# Tuning a minibinder against a DUF1027 domain protein

The starting design was an 89-residue helical minibinder that rested its first and fourth helices against a DUF1027 domain-containing protein from Mycoplasmatota. All the complexes here were modeled, so both structures and binding outcomes are predictions rather than measurements.

Target sequence: MIIETQFGNFTLIDQTKDAFDIVKFQERYVPETFDKYDYIVGDVASDLLRIKGFFDNTKEKRNLKTIPDYINETCNFACGYFILKRIK

Starting binder: PSEGELRRLSAMKKELKRINKEHRKKFREGPISQGKAIMKDFLDKVEGLNPEIVAEHRKKLAKAKEDEAPFLHISAANKIYQAIAKRMQ

Folding the sequences together gives this model.
Amino acid sequence: MIIETQFGNFTLIDQTKDAFDIVKFQERYVPETFDKYDYIVGDVASDLLRIKGFFDNTKEKRNLKTIPDYINETCNFACGYFILKRIK
Amino acid sequence: PSEGELRRLSAMKKELKRINKEHRKKFREGPISQGKAIMKDFLDKVEGLNPEIVAEHRKKLAKAKEDEAPFLHISAANKIYQAIAKRMQ
């Protein structure tokens, strides 16, 4: 599914619990911080959205291969999350 | 549910966690070009835990790109875990 935002277009790769909310995502998005990332992962706990960026370049410390470990560390099996991939 | 059923369900949760951890390791250590193969292996291993959820995810896998496919394990694992947890109530 393609997500069109004021900060660019993304593929919604996956989510649980309808965690993706475009209004909340755009409120949290800071261009100086997130424009450089190829993936953006969000998690929702107690109605609070947190987003974190990841690179597709595996030479970077925070890259796509670390996304599953990040979600495993921040979520139990019941947490809402989403994974966005930037469309260039 | 009986004590015997609770033991079986608890064993299924342990098996799911083991397979989930194995998948994260394969994705972390393997080439991106094997993403769909790694995800298929995950689905094959968890099929006995919940064939219906696995069938749903096989459809998603068929449409996924190599660098997208491995992430589908997270929602699959979450759904399977929640289904087991509901049976334990």

On helix 1, the binder's R24 and R28 formed salt bridges with target D69, while F27 lay against target L64, K65 and P68. On helix 4, F71 sat among the target's hydrophobic I13, L64, I67, P68 and I83, and I74 met target P68, I71 and Y81. The binder's K17, N78 and Y81 gathered around F77 in a target loop.

Each design was built on and compared with the template, meaning the best design up to that point.

## 1. G30->S + A85->R

With G30->S + A85->R, predicted binding was essentially unchanged, and the template stayed. Loop position 30 hydrogen-bonded to target K65 through its backbone, which serine could do just as glycine had. Position 85 on helix 4 made no lasting target contact as either residue.

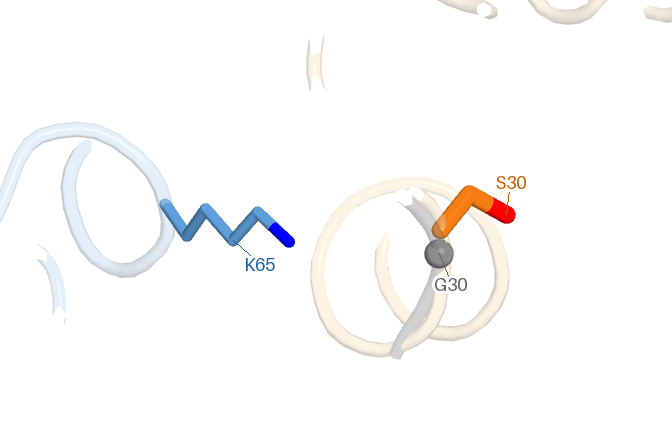
G30->S beside target K65, with the old side chain in gray, the new one in orange and the target in blue. In every panel, a dashed line is a polar contact in that particular model; some don't hold up in repeat predictions, and the text doesn't count them.

## 2. R28->Y + F71->W

The design with R28->Y + F71->W ranked far worse. It gave no reliable pose, so its contacts were unknown. Tyrosine removed a charge that had paired with target D69, and tryptophan may have been too bulky for the hydrophobic patch, but the effects could not be separated.

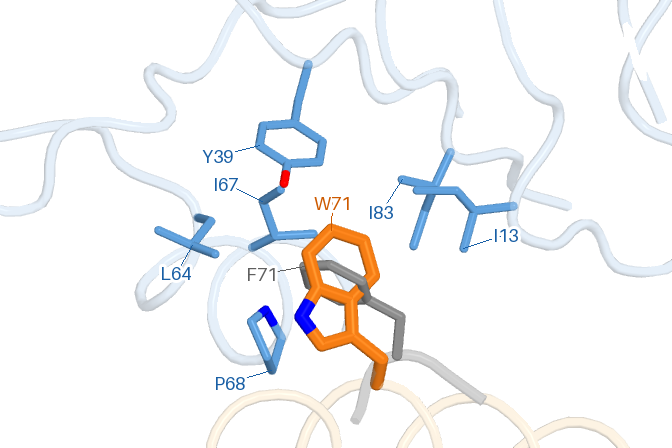
F71->W with target I13, Y39, L64, I67, P68 and I83.

## 3. R28->Y + A77->L

R28->Y + A77->L had a strongly negative predicted effect. Y28 touched target T66 and made a backbone hydrogen bond to K65, but the salt bridge to D69 was gone. L77 packed against target F77, which alanine had only grazed.

The binder's R24 also lost its packing on target P68 and D69 and its hydrogen bond to N72, gaining a salt bridge to E73. Disruption around D69 was a plausible cause, though leucine may have contributed.

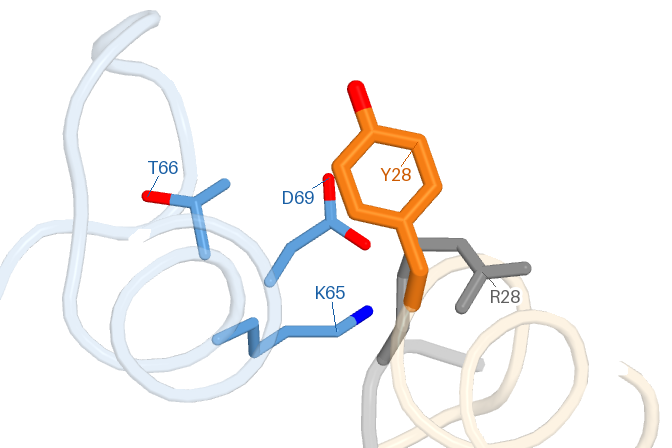
R28->Y with target K65, T66 and D69.

## 4. D67->Y + F71->Y

D67->Y + F71->Y scored about level with the template and was not kept. Binder position 67 traded a hydrogen bond to target Y39 and a salt bridge to K85 for packing on I13 and K85. Y71 retained most of phenylalanine's contacts and hydrogen-bonded to the backbone of target L64, so gains and losses may have balanced.

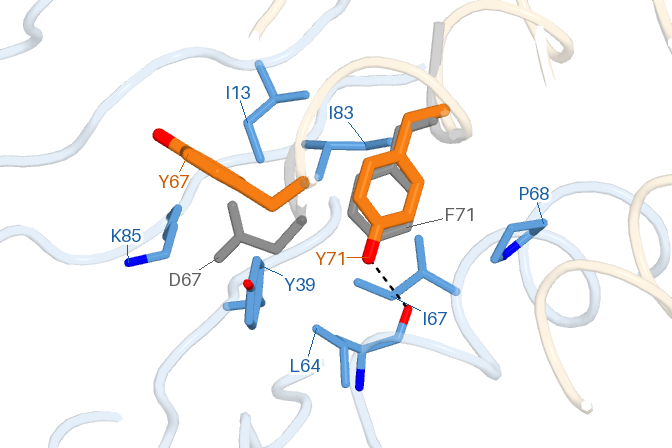
D67->Y + F71->Y with target I13, Y39, L64, I67, P68, I83 and K85.

## 5. K60->R + Q82->E

K60->R + Q82->E left predicted affinity about the same. R60 on helix 3 formed a salt bridge with target D14, which lysine had hardly reached. E82 paired with the target's K17 in place of a hydrogen bond to the F77 backbone. Surface ion pairs often barely repay the cost of shedding water, which might explain the tie. Neither change was kept.

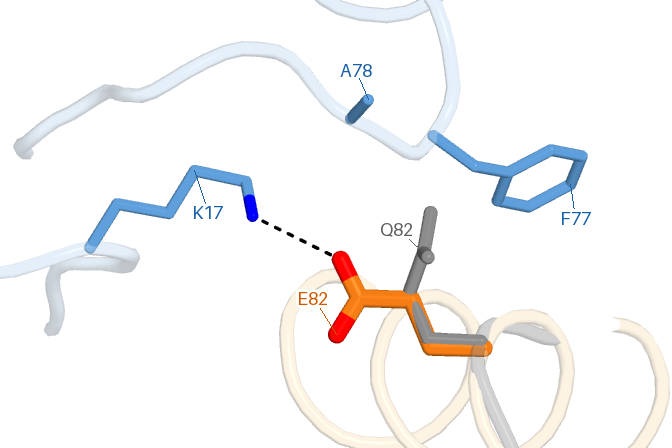
Q82->E with target K17, F77 and A78.

## 6. R24->I + K60->S

After R24->I + K60->S, predicted affinity decreased sharply. Isoleucine still lay against target P68, D69 and N72, but could supply neither arginine's salt bridge to D69 nor its hydrogen bond to N72. Binder position 60 had little contact to lose, making the loss of R24 the likelier cause.

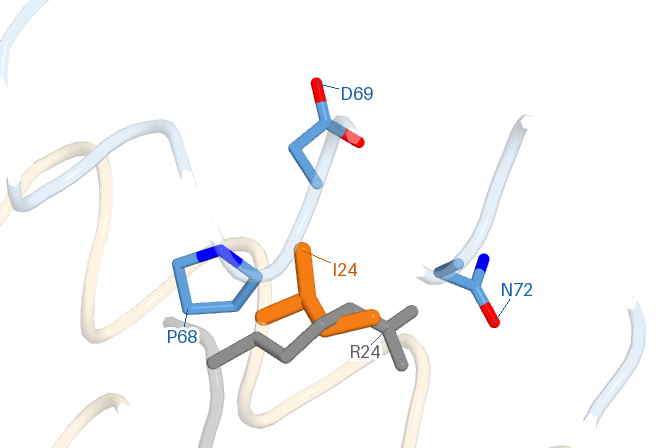
R24->I with target P68, D69 and N72.

## 7. A55->K

A55->K had a neutral predicted effect and was not carried forward. Neither residue at this helix 3 position engaged the target steadily, and a new contact between binder N78 and target T16 brought no evident benefit.

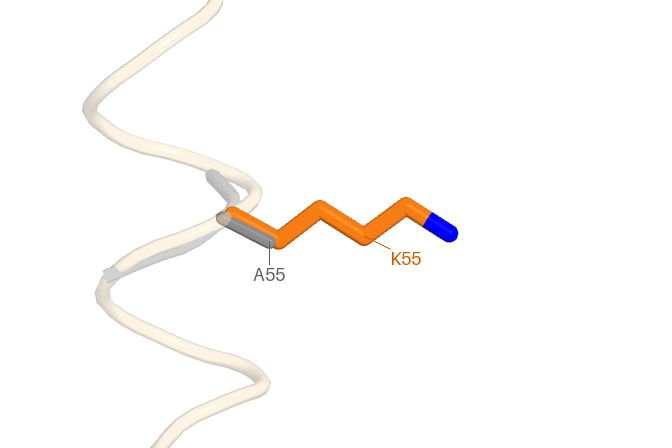
A55->K, with no target residue near enough to draw.

## 8. R24->W + K60->N

R24->W + K60->N scored far below the template. Tryptophan touched only target P68, giving up arginine's interactions with D69 and N72, while N60 found no steady partner. As with isoleucine, hydrophobic surface at position 24 seemed a poor substitute for a charged hydrogen-bond donor.

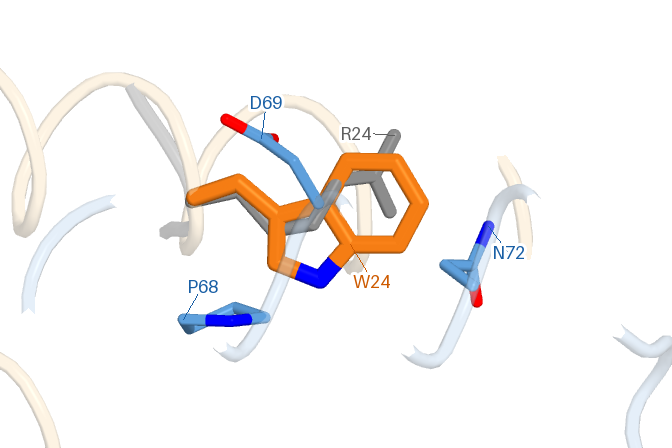
R24->W with target P68, D69 and N72.

## 9. F71->M + Q82->A

With F71->M + Q82->A, predicted binding was improved, and this design became the template. M71 kept contact with target I13, L64, I67 and I83, leaving P68 and reaching Y39. A82 gave up the hydrogen bond to the backbone of target F77.

Elsewhere, binder P70 settled onto target P68 and binder N20 hydrogen-bonded to target N72, while binder F27 lost its packing. Flexible methionine may have fitted the hydrophobic patch better than a rigid ring, but neither change was tested alone.

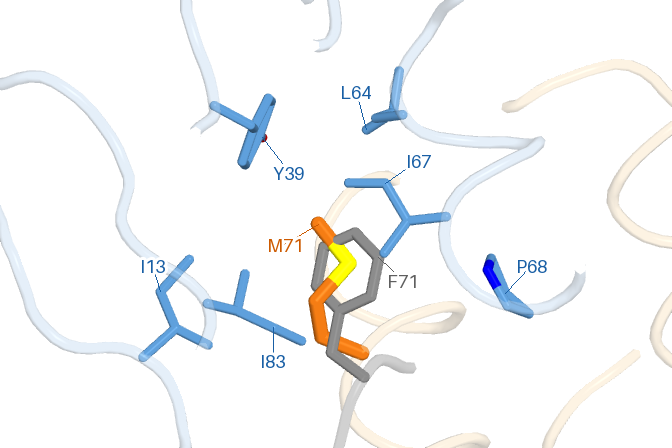
F71->M with target I13, Y39, L64, I67, P68 and I83.

## 10. A77->Y

A77->Y greatly reduced predicted binding relative to the new template. Alanine had sat at the edge of target F77. Tyrosine made no stable target contact, and the binder's K17 lost its packing on F77. The large ring may have disturbed the side chains gathered around that target residue.

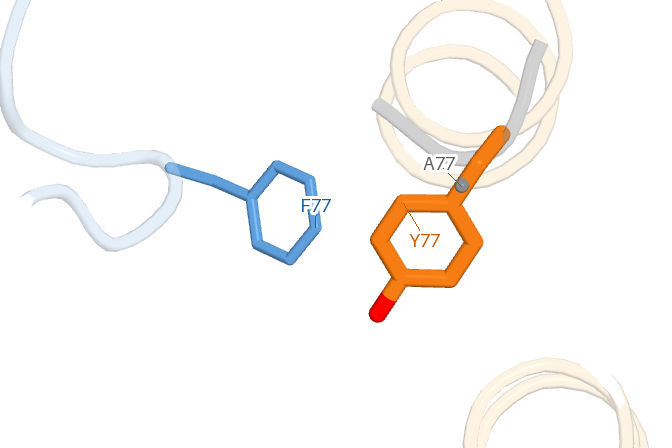
A77->Y beside target F77.

## 11. P70->K + Y81->T

The predicted effect of P70->K + Y81->T was strongly negative. In the template, binder P70 had rested on target P68 and binder Y81 on target F77. Replacing both rings with polar side chains probably weakened the packing along helix 4, although the modeled complex was too uncertain to show this.

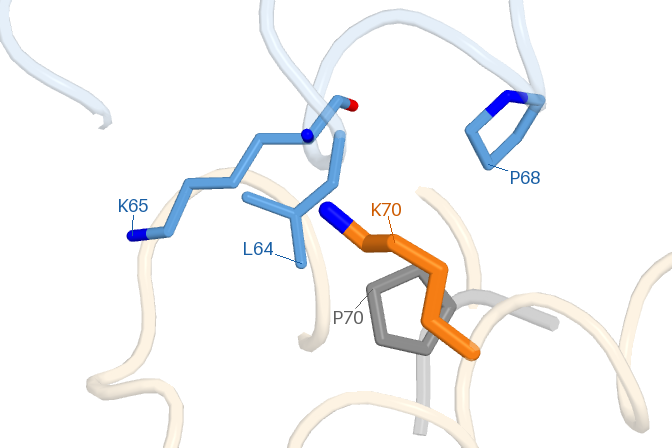
P70->K with target L64, K65 and P68.

## 12. P70->L + N78->M

P70->L + N78->M ranked far worse than the template. L70 still met target P68, and M78 added target C75 to asparagine's contacts with F77 and Y81. Binder D67 and E68 regained contacts, while on helix 1, N20 lost its hydrogen bond to target N72 and R24 its packing on D69. These mixed shifts did not clearly explain so large a drop.

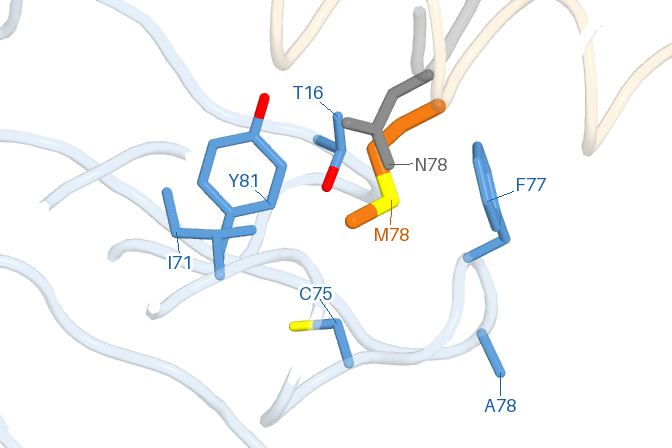
N78->M with target T16, I71, C75, F77, A78 and Y81.

## 13. R28->Q

With R28->Q alone, predicted affinity decreased steeply. Glutamine preserved the backbone hydrogen bond to target K65 and the packing on D69, but not the salt bridge. This was the cleanest evidence that positive charge mattered opposite D69, and it agreed with both designs containing R28->Y.

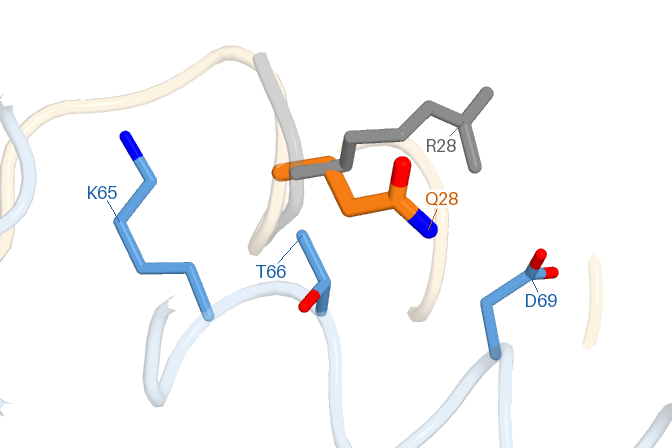
R28->Q with target K65, T66 and D69.

## 14. R24->K + G30->T

R24->K + G30->T scored far below the template, and the binder could not be placed with confidence. Lysine kept the charge but lacked the broad guanidinium group of arginine, which had lain by target P68, D69 and N72. Alternatively, branched threonine may have strained the loop facing target K65, where serine had been tolerated.

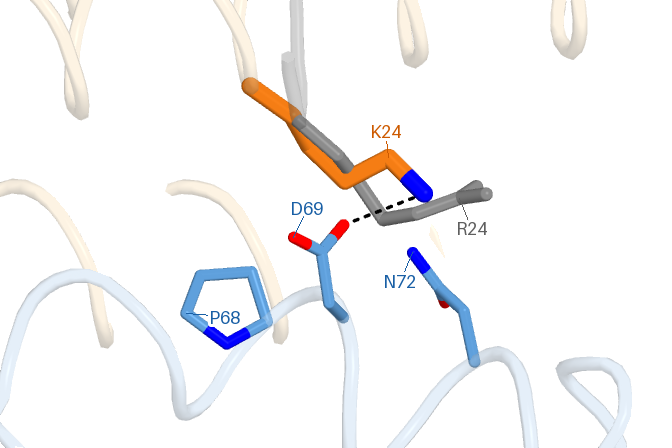
R24->K with target P68, D69 and N72.

## 15. H73->F

H73->F increased predicted affinity and gave a new template. Histidine on helix 4 had only brushed target P68, whereas phenylalanine packed against it. Aromatic faces pair well with proline rings, a likely source of the gain. Binder N20 also exchanged its hydrogen bond to target N72 for contact with F77.

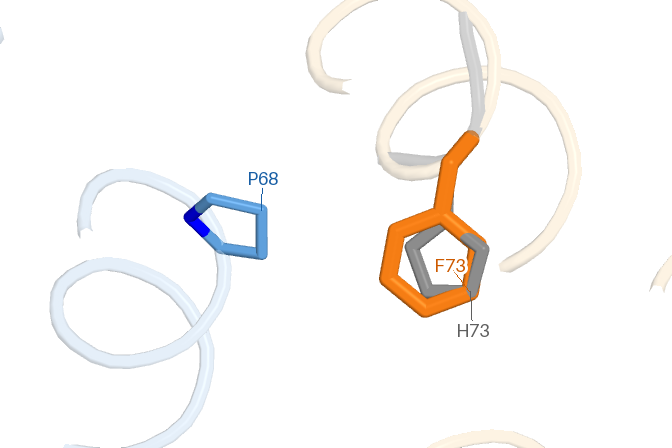
H73->F beside target P68.

## 16. H23->Y + Q34->N

H23->Y + Q34->N left predicted binding about unchanged, so the template stood. Neither position 23 on helix 1 nor loop position 34 held a steady target contact before or after. Binder M71 lost touch with target L64 at no apparent cost.

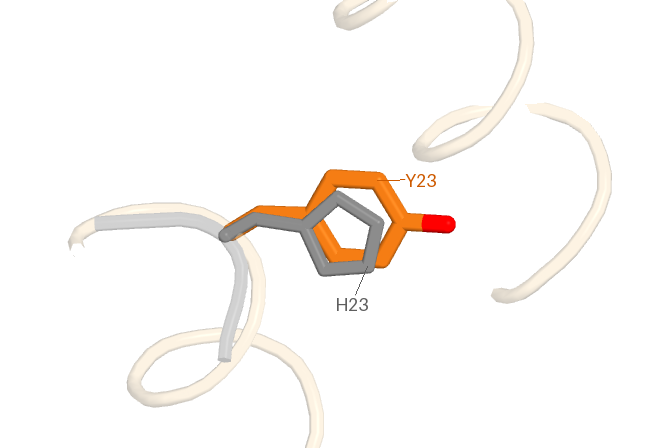
H23->Y, with no target residue close enough to show.

## The final design and what the target wants

The best design was design 15, carrying F71->M + H73->F + Q82->A. It ranked far better than the start, and its interface was predicted with confidence.

Final binder: PSEGELRRLSAMKKELKRINKEHRKKFREGPISQGKAIMKDFLDKVEGLNPEIVAEHRKKLAKAKEDEAPMLFISAANKIYAAIAKRMQ

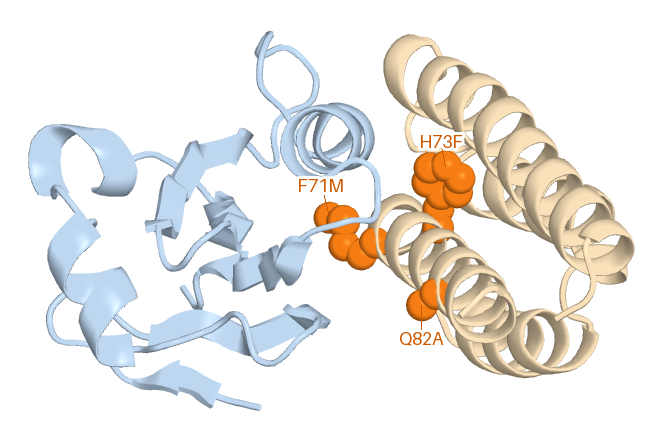
The final complex, with the target in pale blue, the binder in pale orange and the side chains that differ from the start as orange spheres.

On helix 1, the predictions favored arginine at binder positions 24 and 28, both paired with target D69. The case for R28 rested on an isolated change. R24 was only replaced alongside other changes, but designs with isoleucine, tryptophan or even lysine there all ranked far worse.

On helix 4, they favored a close-fitting nonpolar face: M71 in the patch around target I13, I67 and I83, with P70, F73 and the unvaried I74 around target P68. Phenylalanine at 73 was the only gain traced to a single change. Around target F77, the best design used binder K17, N20, N78 and Y81, with a small alanine at binder position 77.

The predictions argued against removing either arginine or adding bulk at binder position 77 and, less certainly because the changes were paired, against replacing binder P70, N78 or Y81. Extra peripheral salt bridges and changes away from the interface offered no predicted advantage.